Target, a peptidase A2 domain-containing protein from Archaea: MRALKNIKIKFMDKVAHCTALFDTGSSHTVIQRTFFEKNFGPKWTKLPKTIKLYLVNGEFAEADKYAQITIIIDDIELLPPETALIVDKFVEKIEIEGRKVKLPELIIGSGTMDKYGIVLDPREGIKLTGATLLL

Starting nanobody, numbered sequentially along its chain: QVQLAETGGGLVQPGGARTLSCAASESLSSLESIGWYRQAPGKPRELVAEILKDGKINYGDSLKGRFTISRDNAANTVNLQMNNLAPEDTALYYCNAIFEVKNTLFEYWGQGTQVTVSS

Folding the sequences together gives this model.
Amino acid sequence: MRALKNIKIKFMDKVAHCTALFDTGSSHTVIQRTFFEKNFGPKWTKLPKTIKLYLVNGEFAEADKYAQITIIIDDIELLPPETALIVDKFVEKIEIEGRKVKLPELIIGSGTMDKYGIVLDPREGIKLTGATLLL
Amino acid sequence: QVQLAETGGGLVQPGGARTLSCAASESLSSLESIGWYRQAPGKPRELVAEILKDGKINYGDSLKGRFTISRDNAANTVNLQMNNLAPEDTALYYCNAIFEVKNTLFEYWGQGTQVTVSS
Repeated sequence: MRALKNIKIKFMDKVAHCTALFDTGSSHTVIQRTFFEKNFGPKWTKLPKTIKLYLVNGEFAEADKYAQITIIIDDIELLPPETALIVDKFVEKIEIEGRKVKLPELIIGSGTMDKYGIVLDPREGIKLTGATLLL
Repeated sequence: QVQLAETGGGLVQPGGARTLSCAASESLSSLESIGWYRQAPGKPRELVAEILKDGKINYGDSLKGRFTISRDNAANTVNLQMNNLAPEDTALYYCNAIFEVKNTLFEYWGQGTQVTVSS
């Protein structure tokens, strides 16, 4: 099951709007490099080694950068910040023919959803049912 | 939770016909889209047919006139009638549904049903 929602993220003192794909089949939280740099500048941290990531659709991405971001869902800041791996390109999407859905700038993986108690509920939308660590 | 259950797969002779059915655990009247995708070994997943919220039907480019999608709201099913099947139609066929709830698009996939066309 996957869910697509417009959310906000915060890095340092800046907030950006993004389209996020919540994907229970992804083990990592990843953000597109061009989107990150456009909104926050090249203020990422370099990893000592490149990590190869396999996405649910069989595509792969490589990450050699990361940043700690604050995820904001419905004006609720999720704390502490989450590590997002920065990738050059990924092609995950939800499509409806004749109404093309925007490609996500951020994929939120199962590890992040478990960390914050994020639940994908088909009747209620996205729910925060775990411990909210800090608001 | 929305569940999609596919039935109707199996072995079929070239030129044969088959009807696939997808039963949804939730009402089909609330969806943004519902339809069928297929994936053959070593190929990307492709659209076969879909029904949009407004009733518009889209078919995959390679499937002209051989496949028909229909919805039965009373049975809460979506059906794919496949005619004149050929070996290139051999694939795992998936039901897919998209719902919008509270400004969130939810995507669901069935487990898939195998259609095998052989001589």

All structures and binding effects here are computed estimates, and only experiments could confirm them.

## Trial 1

Q: How does the binder's CDR2 substitution E50->R compare with the starting design, the first reference?

A: It scores about the same, so the reference stands. E50 hydrogen-bonds to the backbone of target E97 but sits close to that residue's like charge. Arginine removes the repulsion and loses the hydrogen bond, still touching E97, which binder L52 now reaches too. The gain and loss may cancel.

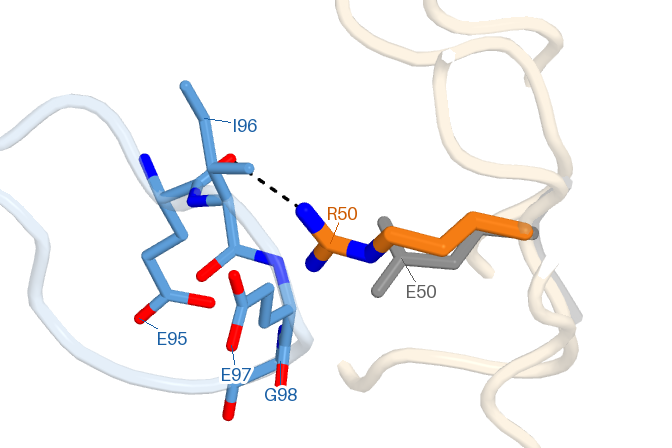
E50->R near target I96 and E97, with the old side chain gray, the new one orange and target residues blue. Here and below, any dashes link polar atoms that lie close in one sampled model; some don't hold up in repeat predictions, and the text doesn't count them.

## Trial 2

Q: What comes of Y108->F in the binder's CDR3?

A: The design scores level with the reference, and Y108 stays. Both rings rest against target M1 and P122, so the tyrosine hydroxyl appears to add little.

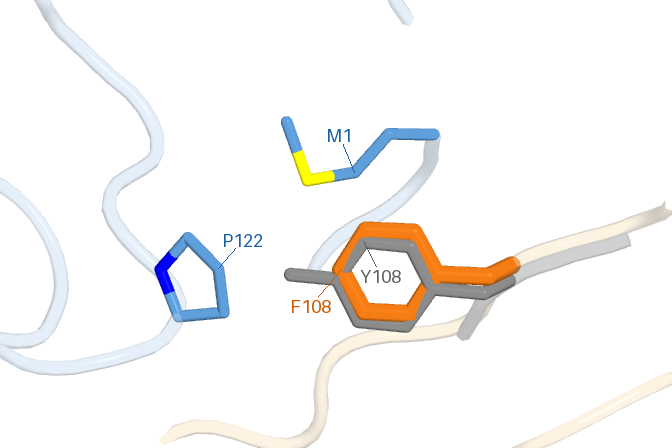
Y108->F beside target M1 and P122.

## Trial 3

Q: How does the binder fare with F106->V, also in CDR3?

A: It scores above the reference and replaces it. F106 spreads across target A3, L120, D121, P122 and G125, whereas valine touches only G125. New hydrogen bonds appear elsewhere: binder T104 and the backbone of binder K102 both bond to target K5, and binder N58 bonds to the backbone of target E97. The smaller side chain may let CDR3 settle closer to the strand carrying K5.

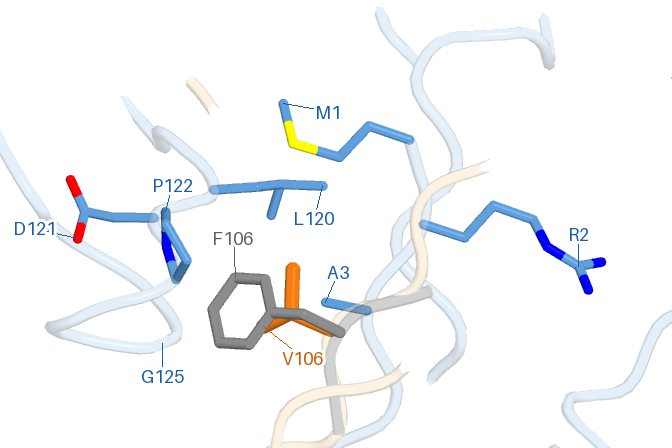
F106->V among target A3, L120, D121, P122 and G125.

## Trial 4

Q: With V106 carried forward, what does Y108->W do in CDR3?

A: It makes the design less likely to bind, by the model, and is dropped. Tryptophan meets target M1 and P122 just as tyrosine does, but binder N58 loses its hydrogen bond to the target's E97 backbone. Since phenylalanine is tolerated, the site may suit a single ring, with the larger indole nudging the binder out of position.

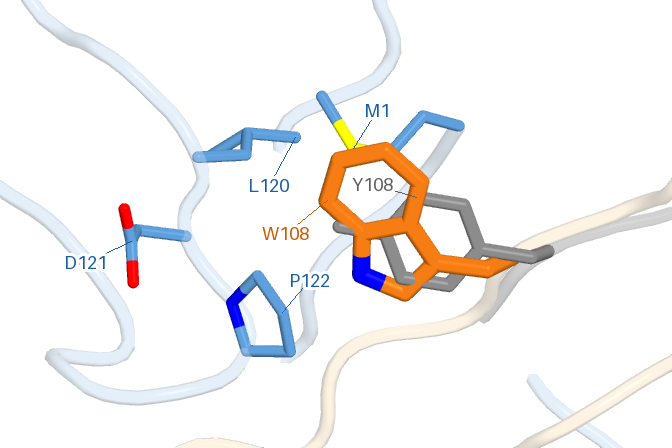
Y108->W next to target M1 and P122.

## Trial 5

Q: What follows from the CDR3 substitution K102->W?

A: The design scores far below the reference, which keeps its lysine. Binder K102 lies against target E124 and forms a salt bridge with it, while its backbone hydrogen-bonds to target K5. With tryptophan, no reliable placement of the binder emerges. Losing the charge pair is a plausible cause, though the added bulk could also matter.

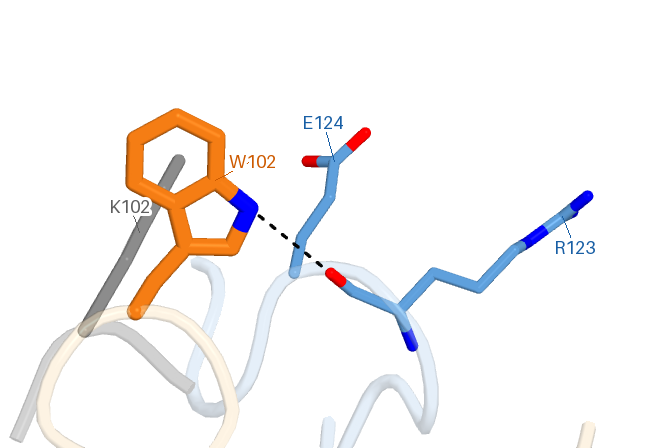
K102->W near target R123 and E124.

## Trial 6

Q: Over in the binder's CDR1, how does L28->S score?

A: About even with the reference, so L28 remains. Neither leucine nor serine makes a lasting contact with the target. Binder L47, E50 and N58 lose contacts with target E97 at no evident cost, which hints that these contribute little.

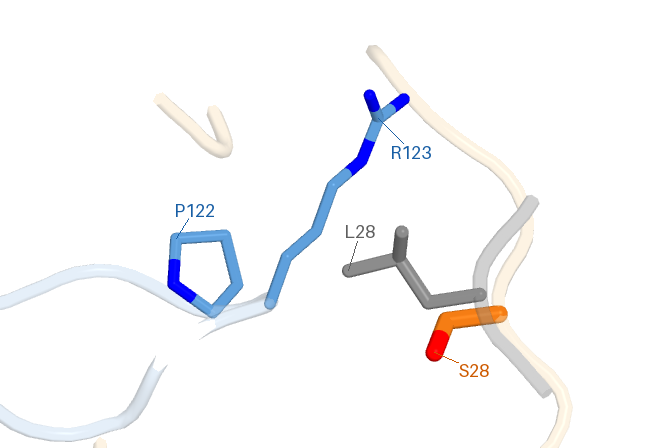
L28->S with target P122 and R123.

## Trial 7

Q: Where does V101->T, in the binder's CDR3, leave the design?

A: About as likely to bind as the reference, by the model, and valine is kept. Threonine has nearly the same branched shape and preserves the contacts with target R123 and E124. Its hydroxyl allows a new hydrogen bond to the R123 backbone, while binder L47 and E50 stop resting against target E97. The extra bond may only repay the cost of shielding a polar group from water.

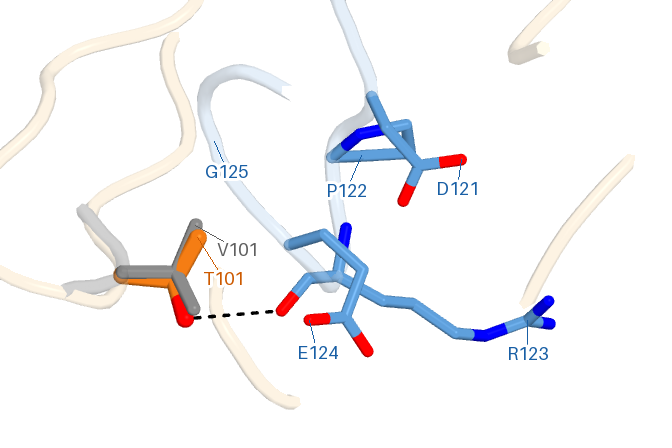
V101->T against target R123 and E124.

## Trial 8

Q: What is the effect of L105->E in CDR3?

A: The design becomes much less likely to bind, by the model, and the substitution is discarded. Binder L105 forms a backbone-to-backbone hydrogen bond with target L4 and nestles against target L4 and V101. With glutamate, the binder has no dependable predicted position. A negative charge is probably costly to bury in this hydrophobic patch.

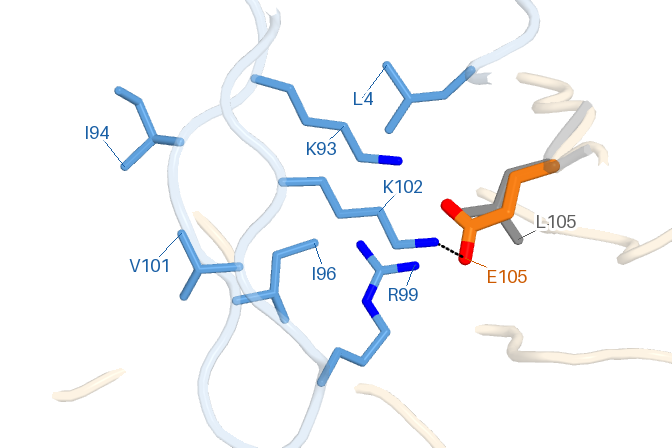
L105->E near target L4, I94, I96 and V101.

## Trial 9

Q: How does V101->L in the binder's CDR3 compare with the reference?

A: It scores far below, so valine stays. Leucine touches target P122 and R123 instead of R123 and E124. Its neighbours are affected too: binder F99 leaves target P122, and binder K102 no longer lies against target E124. Given that threonine is tolerated, the longer side chain probably disturbs a spot sized for a small residue.

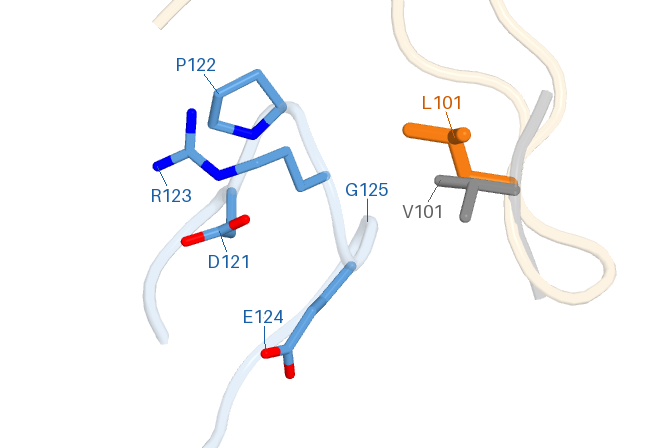
L105's loop neighbour, shown as V101->L, beside target P122, R123 and E124.

## Trial 10

Q: What happens with the CDR3 substitution L105->I?

A: The design scores below the reference and is set aside. Isoleucine keeps the backbone bond to target L4 and the contacts with target L4 and V101, even adding target I94 and I96. Binder E50 and N58, however, lose their hydrogen bonds to the target's E97 backbone. The contacts do not clearly explain the drop, but branching next to the backbone may fit less comfortably than leucine's shape.

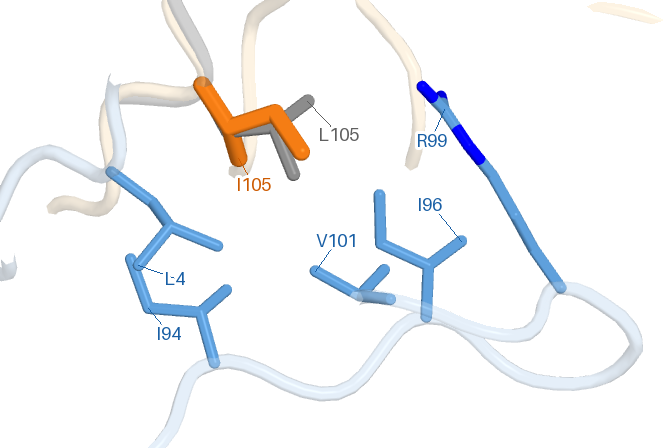
L105->I among target L4, I94, I96 and V101.

## Trial 11

Q: How does the model judge I98->L in the binder's CDR3?

A: As far less likely to bind than the reference, which retains I98. Isoleucine rests against target I96, and leucine reaches both I94 and I96. Meanwhile binder L105 loses touch with target V101, and binder E50 with target E97. The two side chains are the same size, so the moved branch may be unsettling the hydrophobic cluster around binder L105.

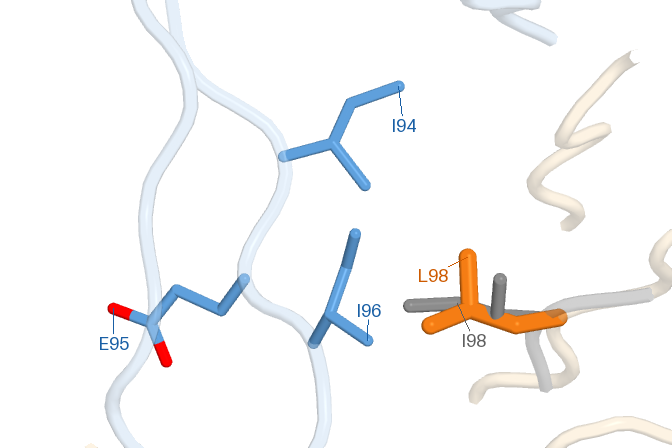
I98->L facing target I94 and I96.

## Trial 12

Q: What does T104->V in CDR3 mean for the design?

A: It scores well below the reference, a large drop, and T104 is kept. The binder's threonine hydrogen-bonds to target K5 and sits against K5, G125 and I126. The valine variant cannot be placed on the target with confidence. Because valine essentially swaps the hydroxyl for a methyl group, the hydroxyl and its hydrogen bonding are probably what matter.

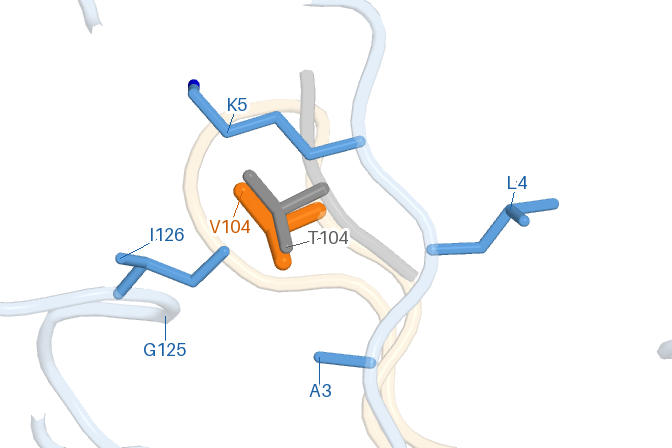
T104->V near target K5, G125 and I126.

## Trial 13

Q: How does the binder do with L28->Y in CDR1?

A: It scores much the same as the reference, which is unchanged. Tyrosine finds no steady partner on the target, and binder L47, E50 and N58 lose contacts with target E97, as they do with serine. Position 28 seems indifferent to side-chain size because it lies outside the interface.

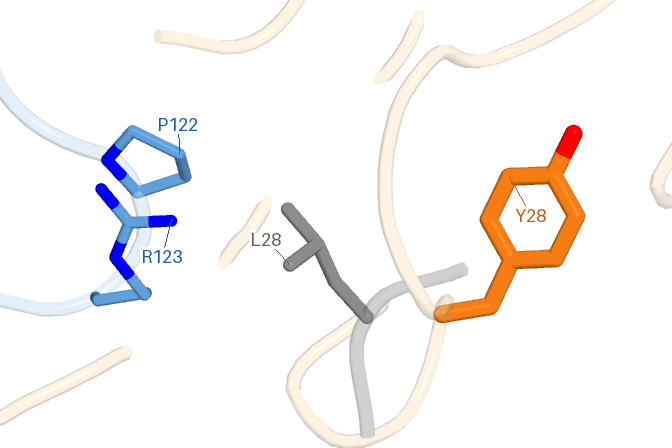
L28->Y with target P122 and R123.

## Trial 14

Q: What results from L105->S in CDR3?

A: The model finds the design much less likely to bind, so leucine remains. The binder's leucine fills the space by target L4 and V101, but with serine no trustworthy complex is predicted. Serine could in principle make the same backbone bond to L4, which suggests that the hydrophobic side chain is needed to hold the loop there.

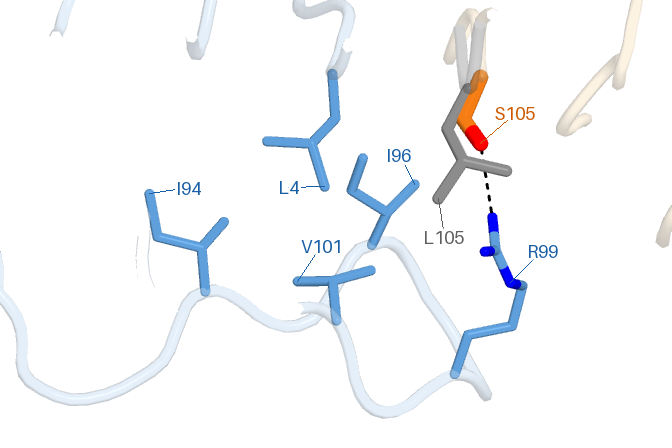
L105->S near target L4, I94, I96 and V101.

## Trial 15

Q: How does V101->W in the binder's CDR3 turn out?

A: It scores far below the reference and is not adopted. Like leucine, tryptophan trades target E124 for P122 while keeping R123, and binder F99 again loses P122. Binder L47 and N58 also lose contacts with target E97. Both larger residues seem to intrude on their neighbour's space, whereas valine and threonine fit.

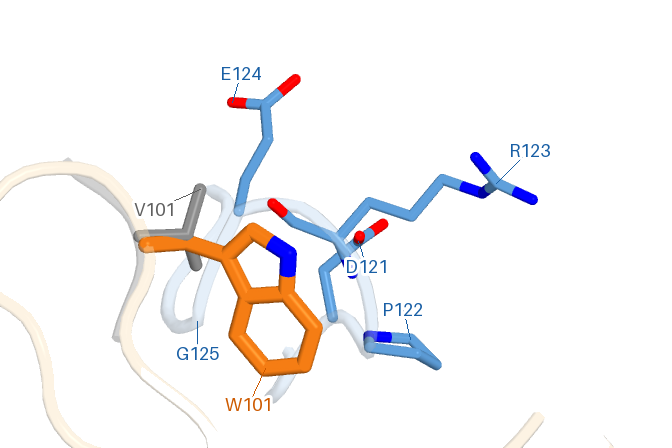
V101->W beside target P122, R123 and E124.

## Trial 16

Q: What is the outcome of I98->V in CDR3?

A: By the model, the design is far less likely to bind, and isoleucine stays. Binder I98 touches target I96, while the valine variant yields no convincing binding position. Valine keeps the branching but is a carbon shorter; leucine keeps the size but moves the branch. The site appears to need both isoleucine's reach and its shape.

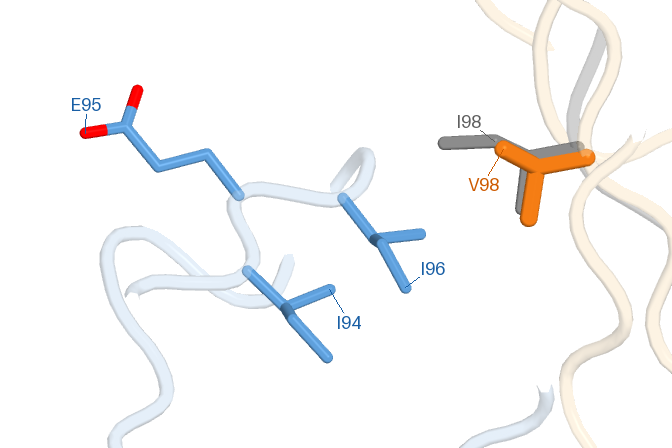
I98->V facing target I94 and I96.

## Trial 17

Q: How does F99->I in the binder's CDR3 measure up?

A: It scores above the reference and becomes the new one, alongside V106. Phenylalanine and isoleucine both touch target P122. Binder L47 and E50 lose contacts with target E97, including the E50 hydrogen bond, so the contacts do not account for the gain. A smaller, branched residue may simply suit the loop's conformation.

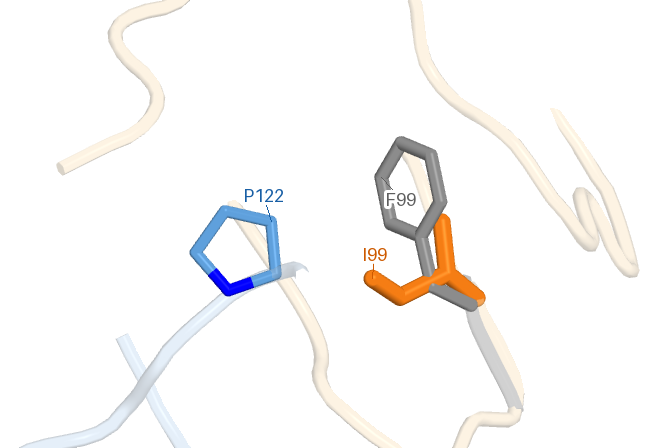
F99->I against target P122.

## Trial 18

Q: With V106 and I99 in place, what does L105->Y do in CDR3?

A: The design scores far below the reference, and L105 is retained. Leucine now touches target L4, I96 and V101; tyrosine keeps the backbone bond to L4 but rests only against I96. Binder E107 gains a contact with target R2, yet binder E32 and E100 lose their salt bridges to target R99, and E32 also leaves target I96. The ring is probably too bulky for a site that seems closely matched to leucine.

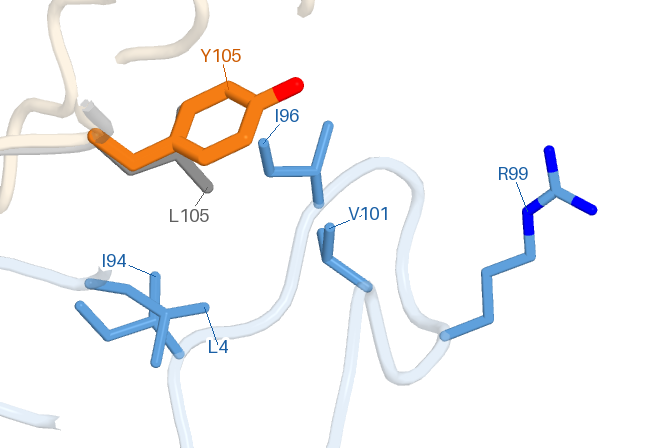
L105->Y among target L4, I96, R99 and V101.

## The overall best

The best design is that of trial 17, carrying F106->V and F99->I. It scores far above the start, though its predicted interface is only moderately confident.

Final sequence: QVQLAETGGGLVQPGGARTLSCAASESLSSLESIGWYRQAPGKPRELVAEILKDGKINYGDSLKGRFTISRDNAANTVNLQMNNLAPEDTALYYCNAIIEVKNTLVEYWGQGTQVTVSS

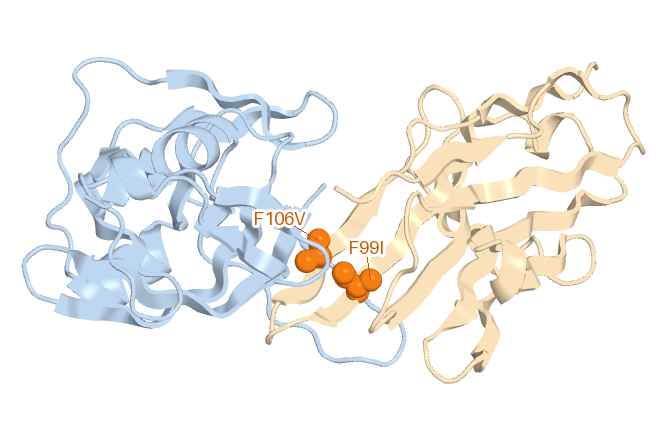
The final complex, with the target pale blue, the binder pale orange and the side chains that differ from the start as orange spheres.

## What this target wants

The predictions favor a CDR3 that runs along the target's N-terminal strand, with backbone hydrogen bonds from binder L105 to target L4 and from binder E107 to target R2. The hydrophobic patch of target L4, I96 and V101 calls for precise shapes: leucine at binder position 105 and isoleucine at 98. Even their close relatives score lower, and charged, small polar or aromatic residues at 105 score far lower.

Around this core, the model favors threonine at binder position 104, hydrogen-bonding to target K5, and lysine at 102, paired with target E124. Valine at 104 and tryptophan at 102 are best avoided. The final design also has salt bridges from binder E32 and E100 to target R99 and from binder E107 to target R2, though no trial substitutes those residues.

Near target P122 to G125, the predictions favor modest size: isoleucine over phenylalanine at binder position 99, valine over phenylalanine at 106, and valine or threonine over leucine or tryptophan at 101. Position 108, against target M1, takes tyrosine or phenylalanine more readily than tryptophan. The substitutions tried at binder positions 28 and 50 make little difference, and contacts with target E97 appear dispensable.